Mutating a nanobody against the tape measure protein

The target is the tape measure protein from unclassified Caudoviricetes: MKVVKVVINVASTLFDLSDKALEKYSKLSGIPEYYLDARRISRHCPHLVRIVEEMGVEADTEDTALVIEEVKGDRYHILSTKEGVEYVITPEIVENIKWVRAI

The starting nanobody, numbered sequentially rather than by an antibody scheme, is: QVQLQESGGGLVQAGGSLRLSCAASGITYIIPGMAWYRQTPGKQRERIAIILIFGSTNYVDSVKGRFTISRDDAKNTMYLQMNSLIPEDTAVYYCNLEALIDGEPEDFWGRGTQVTVSS

The two are predicted to dock like this:
Amino acid sequence: MKVVKVVINVASTLFDLSDKALEKYSKLSGIPEYYLDARRISRHCPHLVRIVEEMGVEADTEDTALVIEEVKGDRYHILSTKEGVEYVITPEIVENIKWVRAI
Amino acid sequence: QVQLQESGGGLVQAGGSLRLSCAASGITYIIPGMAWYRQTPGKQRERIAIILIFGSTNYVDSVKGRFTISRDDAKNTMYLQMNSLIPEDTAVYYCNLEALIDGEPEDFWGRGTQVTVSS
Repeated sequence: MKVVKVVINVASTLFDLSDKALEKYSKLSGIPEYYLDARRISRHCPHLVRIVEEMGVEADTEDTALVIEEVKGDRYHILSTKEGVEYVITPEIVENIKWVRAI
Repeated sequence: QVQLQESGGGLVQAGGSLRLSCAASGITYIIPGMAWYRQTPGKQRERIAIILIFGSTNYVDSVKGRFTISRDDAKNTMYLQMNSLIPEDTAVYYCNLEALIDGEPEDFWGRGTQVTVSS
């Protein structure tokens, strides 16, 4: 089973990338920075994953906390709270998670 | 009705350790994320650690390397191992669960447990 690396923001702000990270993404992808919107970049994009892994906290803005979730499988969904905190789920997790009743 | 119960707080000397637990009971939901917050008097509640359903974590700098968050999904329980405690760690600690209800995330909070670190 393949593992997919997915970049999310767990801070209470919208997903974003530092200027340095966007510049690096522009170089790797060949897309001029003028056309880039961090929130439209695929969260499993190999260039994005590489940038976050290599730059660490330098990929963050002043307000973000980027993390990489390692998802088993090839489908994911990103949930976002009203405050912008992101979480990942998959069809397999939704189907297989059971709570033990306390009553 | 979801209930969160923190345990493991108390008084400890500087340099000591505590392990906090947060057990969830009630109606069963998917929990994509779990977190620990703390609050000192006169300050806003701050999130100090978060653990996601696939195991990724994030910590604020002040606790990184000293605190470890973990979760046991079979028991619907989250833990915070707190090592090398300092007086600045004195606070009320709250557990937080982000549950998925009808496709939307919703917060649940514990009542909090006092941790006091003496010099």

Every structure and every effect on binding described here is a computed prediction, not a measurement.

1. Problem: How would you describe the impact of the binder mutation L52→V, in CDR2? Solution: Negative, most likely. L52 rests against target V10, E69 and Y87, whereas with valine the binder cannot be placed reliably. The shorter side chain may fail to span those residues. The starting design remains the reference, the best design so far, on which each step builds.

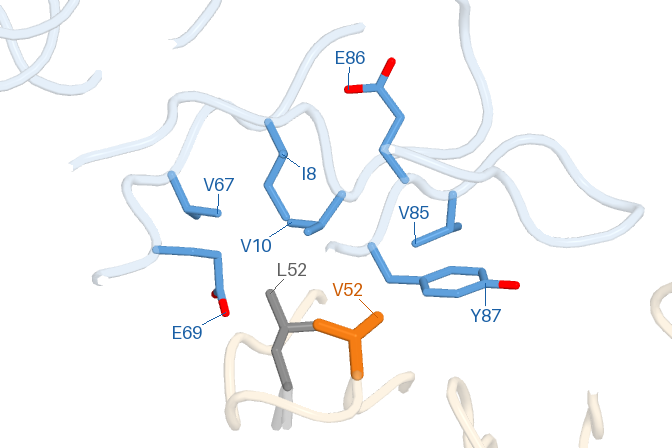
L52→V near target V10, E69 and Y87, with the old side chain gray, the new one orange and target residues blue. Only one of the repeated predictions is pictured each time, with dashes for its possible hydrogen bonds; some don't hold up in repeat predictions, and the text doesn't count them.

2. Problem: Does G103→L in CDR3 make this binder stickier? Solution: Yes, it is predicted to be stickier. Glycine only grazes target L79, while leucine settles against target V94, plausibly burying more nonpolar surface. This becomes the reference.

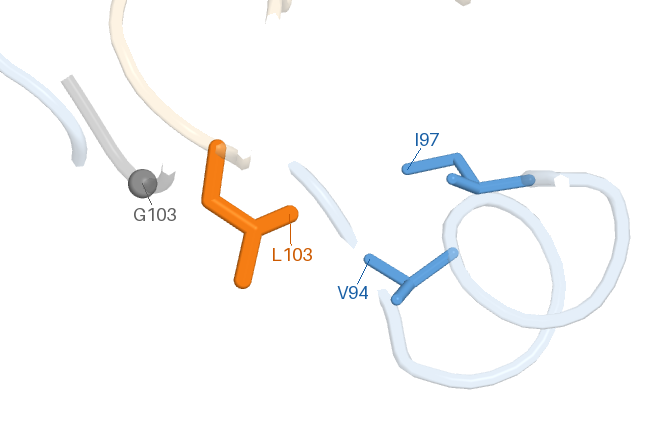
G103→L with target V94 and I97.

3. Problem: Is it true that G33→E in CDR1 and G55→H in CDR2 would leave binding unaffected? Solution: No, predicted binding drops sharply. The glycines lightly brush target Y87 and E69, respectively, and the variant has no dependable placement. Either larger side chain might crowd the interface, but this step cannot tell us which. Neither is kept.

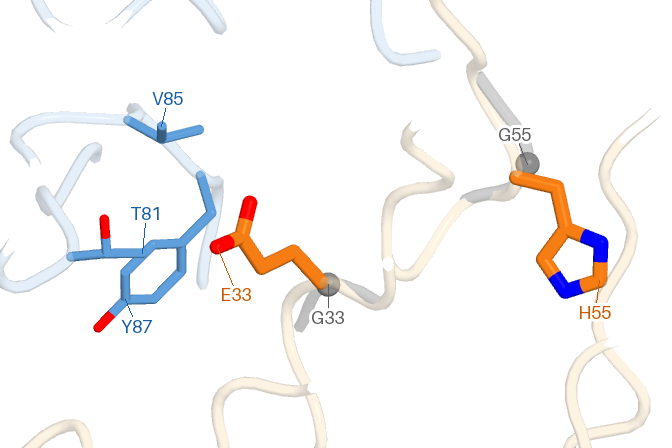
G33→E and G55→H with target T81, V85 and Y87.

4. Problem: Is binding worse or better with I50→F in CDR2? Solution: Worse, by prediction. I50 lies against target Y87. Phenylalanine adds target V10 and V85, and binder F54 gains target V88, so the contacts do not explain the decline. The reference stands.

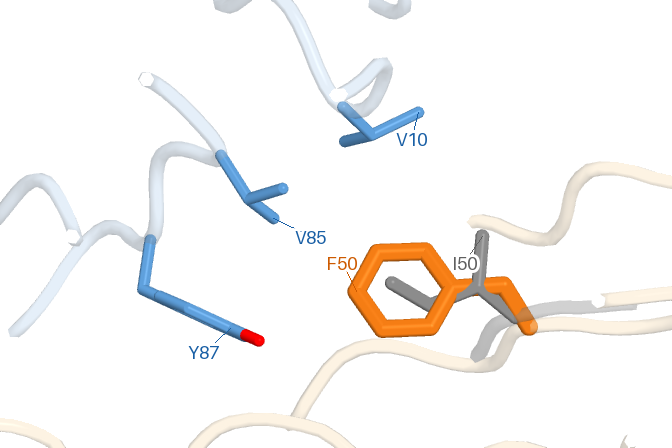
I50→F with target V10, V85 and Y87.

5. Problem: What impact does I30→V in CDR1 have on binding? Solution: Negligible, most likely. Both side chains meet target I93 and I97, suggesting that isoleucine's extra carbon contributes little. The reference is unchanged.

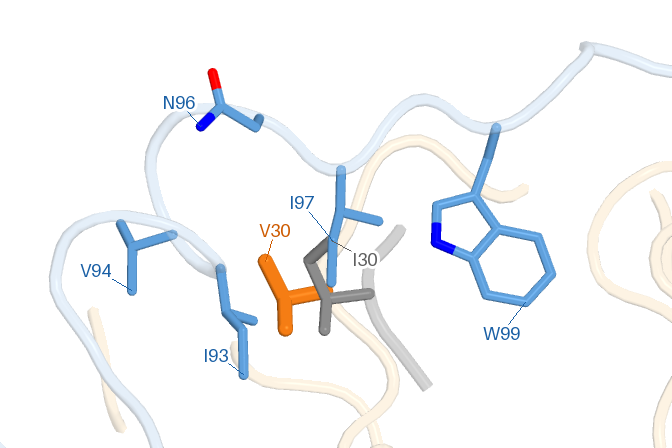
I30→V with target I93 and I97.

6. Problem: Do I30→P in CDR1 and E98→N in CDR3 make the binder stickier? Solution: Yes, stickier in the prediction. Proline keeps target I93 but gives up I97, asparagine sits against target Y87 as glutamate does, and binder L52 gains target I8. A stiffer loop or the removal of a negative charge could help, though the effects cannot be separated. Both mutations are carried forward.

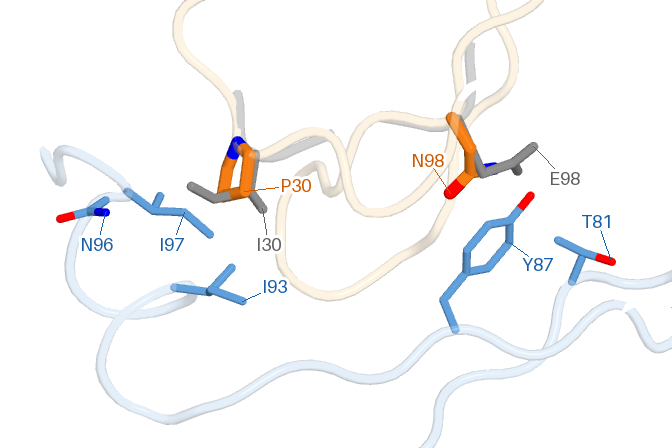
I30→P and E98→N with target Y87, I93 and I97.

7. Problem: Is it true that N58→L in CDR2 would leave binding unaffected? Solution: Yes, computed binding is essentially unaffected. The side chain keeps target V67 and trades V10 for A65. Meanwhile binder R47 gains packing with target V10, and binder L52 loses target I8. These exchanges seem to cancel, and N58 stays.

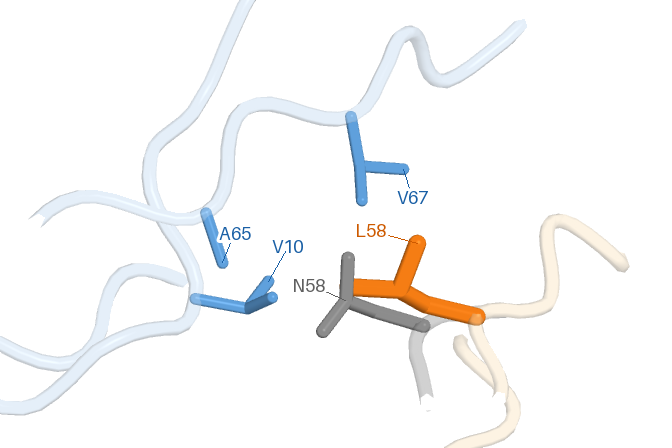
N58→L with target V10, A65 and V67.

8. Problem: Is binding worse or better with L52→I and F54→L, both in CDR2? Solution: Far worse, as modelled. In the reference, L52 meets target I8, V10, E69 and Y87. F54 hydrogen-bonds through its backbone to target E69 and nestles among E69, E70, V71, T90 and I93. The variant yields no convincing complex and is dropped. Both replacements are hydrophobic, so shape probably matters at one or both positions.

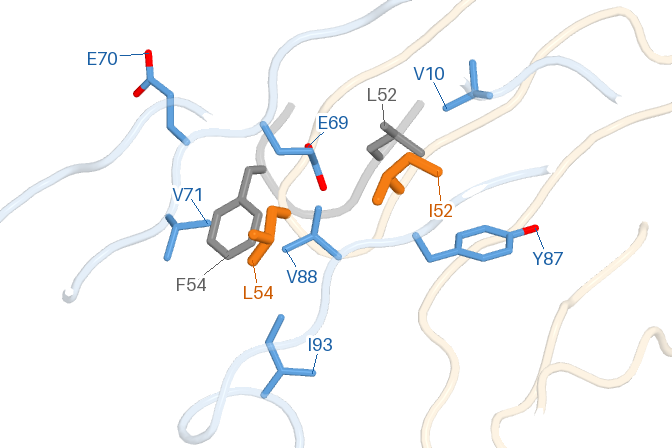
L52→I and F54→L with target V10, E69, V71, Y87 and I93.

9. Problem: How would you describe the impact of L52→K with T57→L in CDR2? Solution: Strongly negative, most likely. T57 only skims target V67, while L52 occupies the largely nonpolar patch just described. Burying lysine's charge there could be costly, even near target E69, but the variant's placement is uncertain and T57→L may share the blame. The reference holds.

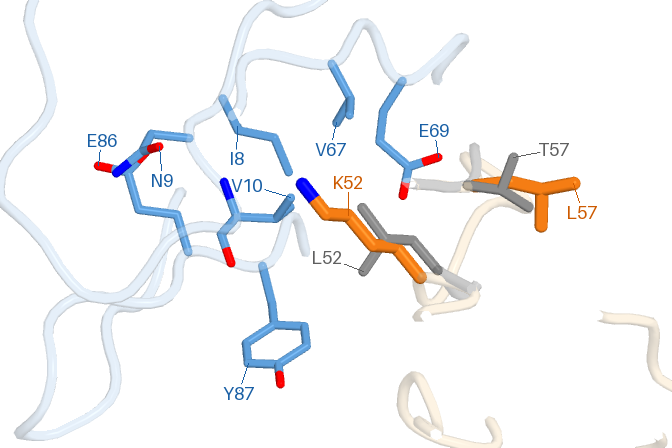
L52→K and T57→L, laid onto the earlier design's pose, with target V10, V67, E69 and Y87.

10. Problem: Do P32→L in CDR1 and D107→E in CDR3 make the binder stickier? Solution: Yes, it is expected to be stickier. Position 32 touches target Y87 before and after, and position 107 makes no lasting contact either way. Elsewhere, binder N98 gains a hydrogen bond to target Y87 and binder P105 reaches target L79, while binder L52 and L100 lose target I8 and L79, respectively. The benefit may therefore come from the loops resettling. Both mutations join the reference.

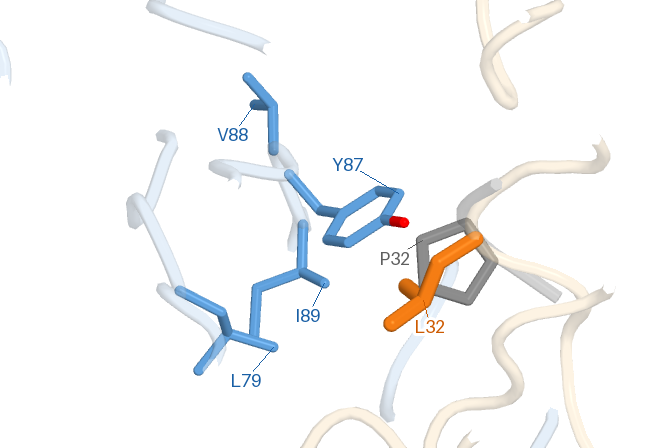
P32→L with target L79, Y87 and I89.

11. Problem: Would G55→L and S56→L in CDR2 leave binding unaffected? Solution: No, modelled binding falls steeply. S56 hydrogen-bonds to the backbone of target I68 and, through both side chain and backbone, to target E69. L56 merely leans on target V67 and E69, and position 55 loses its faint touch on E69. Binder F54 also loses its bond to target E69 and its contact with V71. Nonpolar packing apparently cannot replace this polar network, and the pair is discarded.

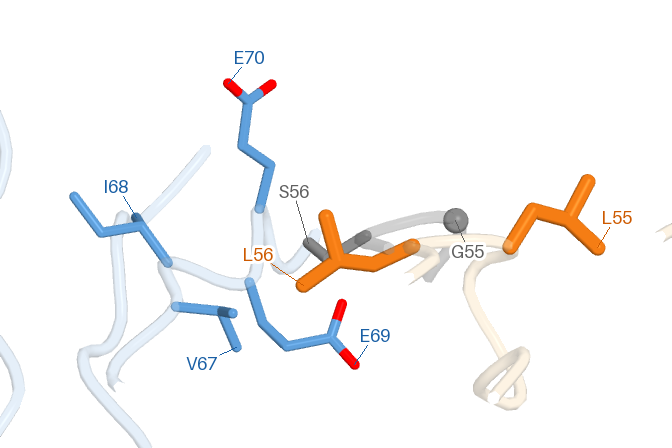
G55→L and S56→L with target V67, I68 and E69.

12. Problem: Is binding worse or better with L52→N in CDR2? Solution: Much worse, by prediction. Asparagine keeps target Y87 and forms a hydrogen bond to E69, but loses V10. Binder F54 and S56 lose their bonds to target E69 and I68, respectively. The new bond seems to come at the expense of its neighbours, so L52 stays.

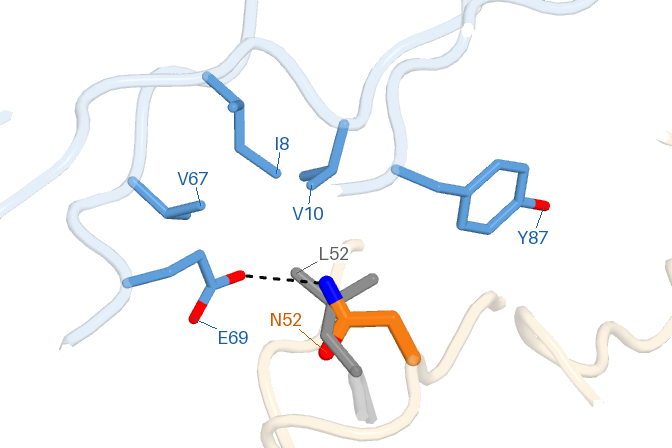
L52→N with target V10, E69 and Y87.

13. Problem: What is the impact of L32→R in CDR1 with I50→T in CDR2? Solution: Heavily negative, most likely. L32 rests on target Y87, and I50 now only brushes target V10 and Y87. No reliable arrangement emerges for the variant. Added charge or polarity may suit this surface poorly, though neither mutation is tested alone. Both are set aside.

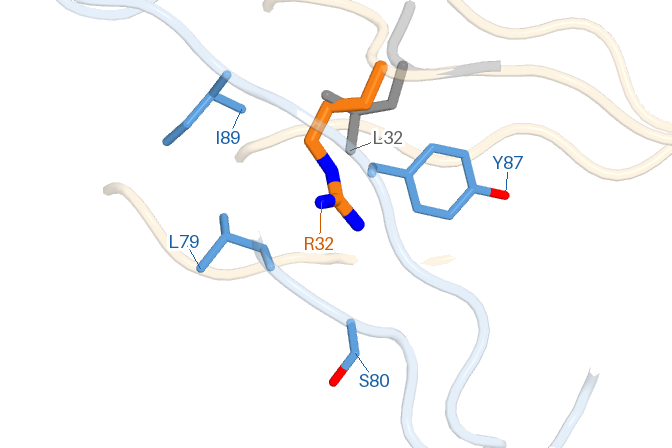
L32→R with target L79, Y87 and I89.

14. Problem: Does I53→Y in CDR2 make the binder stickier? Solution: Yes, stickier as computed. Both residues lie against target I93, and binder T28 gains contact with target K98. The broad ring may cover I93 better, although the contacts alone do not establish that. The reference takes on Y53.

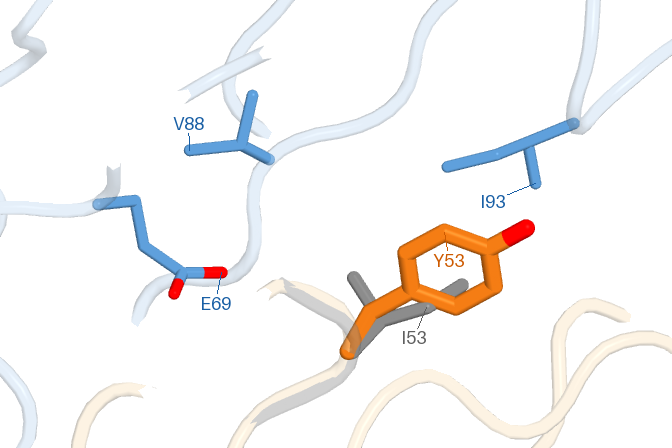
I53→Y with target E69, V88 and I93.

15. Problem: Is it true that Y53→L in CDR2 and L100→V in CDR3 would leave binding unaffected? Solution: No, binding is expected to drop. L53 still meets target I93, but position 100 exchanges target I89, V94 and I97 for L79. Binder T28 and F54 also lose target K98 and I93, respectively. Reduced packing around the target's helix is a plausible cause, and either mutation could contribute. Neither is kept.

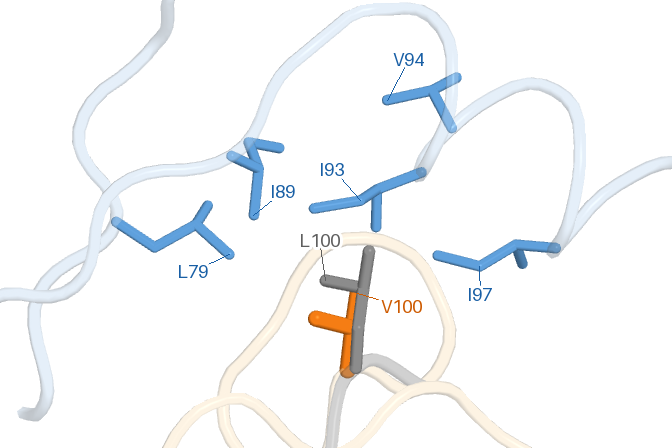
L100→V with target L79, I89, V94 and I97.

16. Problem: Is binding worse or better with L32→F in CDR1 and L100→G in CDR3? Solution: Worse, in the prediction. Phenylalanine adds target L79 and I89 to the existing Y87 contact, but glycine surrenders leucine's hold on target I89, V94 and I97. As in the previous step, shortening L100 is a suspect, without being isolated. The reference stands.

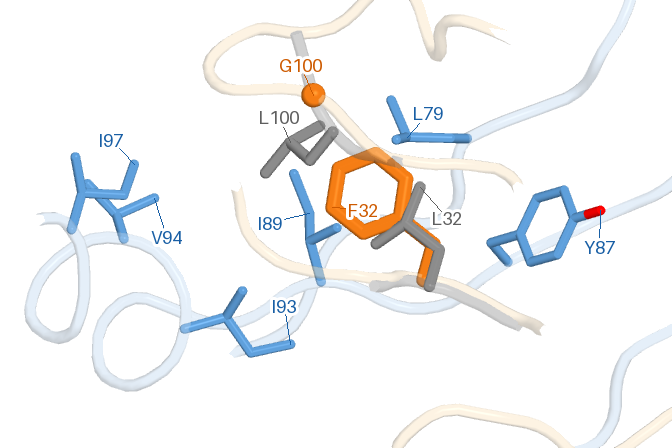
L32→F and L100→G with target L79, Y87, I89, V94 and I97.

17. Problem: How would you describe the impact of G33→D in CDR1? Solution: Negative, most likely. Where glycine hardly reaches target Y87, aspartate presses against it and forms a hydrogen bond, while binder L100 loses target I89. The cost of stripping water from a carboxylate may outweigh that bond, which would also fit the glutamate in step 3. G33 stays.

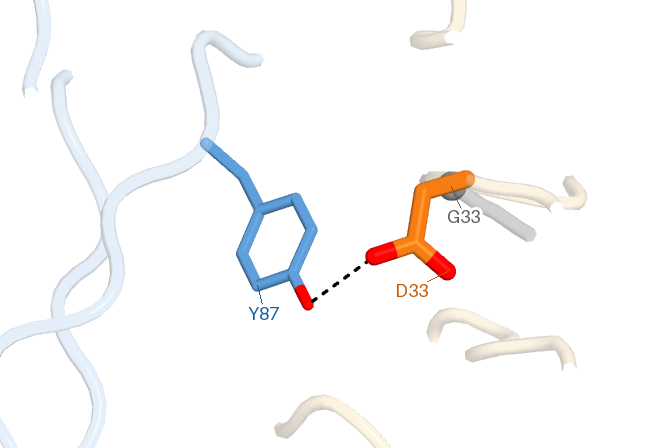
G33→D with target Y87.

The best design is the reference from step 14, carrying I30→P, P32→L, I53→Y, E98→N, G103→L and D107→E. It is predicted to bind far better than the start, with a confidently modelled interface. Its sequence is: QVQLQESGGGLVQAGGSLRLSCAASGITYPILGMAWYRQTPGKQRERIAIILYFGSTNYVDSVKGRFTISRDDAKNTMYLQMNSLIPEDTAVYYCNLNALIDLEPEEFWGRGTQVTVSS

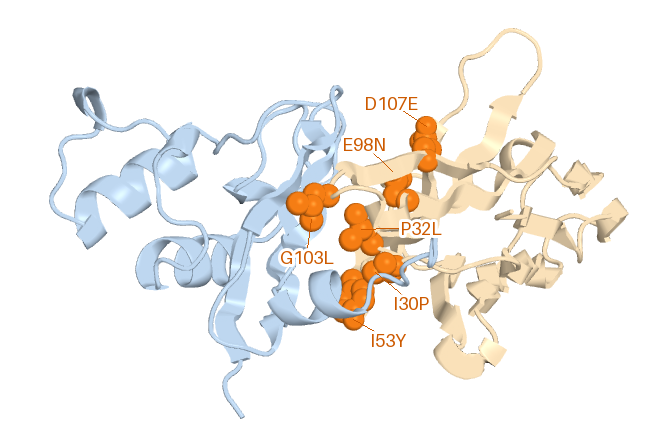
The whole final complex, with the target pale blue, the binder pale orange and side chains that differ from the start as orange spheres.

What does this target want from a binder? In CDR2, the predictions favor leucine at 52 against target V10, E69 and Y87, and aromatic rings at 53 and 54 beside target I93. They also favor a small polar serine at 56, hydrogen-bonding to target I68 and E69. Binder F54 adds a backbone bond to target E69, and framework R47 bonds to the backbone of target V10.

Around that core, the predictions favor nonpolar cover for target I89, I93, V94 and I97, supplied by binder P30, L100 and L103. Binder L32, N98 and P105 surround target Y87, with the asparagine providing a hydrogen bond. Of the retained mutations, only G103→L and I53→Y show a predicted benefit on their own.

The predictions argue against replacing binder L52, or placing phenylalanine at 50 or an acid at 33. Paired mutations also caution against enlarging G55 and S56 or shortening L100. Extra contacts alone are no guarantee, and the favored designs preserve the CDR2 hydrogen bonds while fitting the nonpolar surface nearby.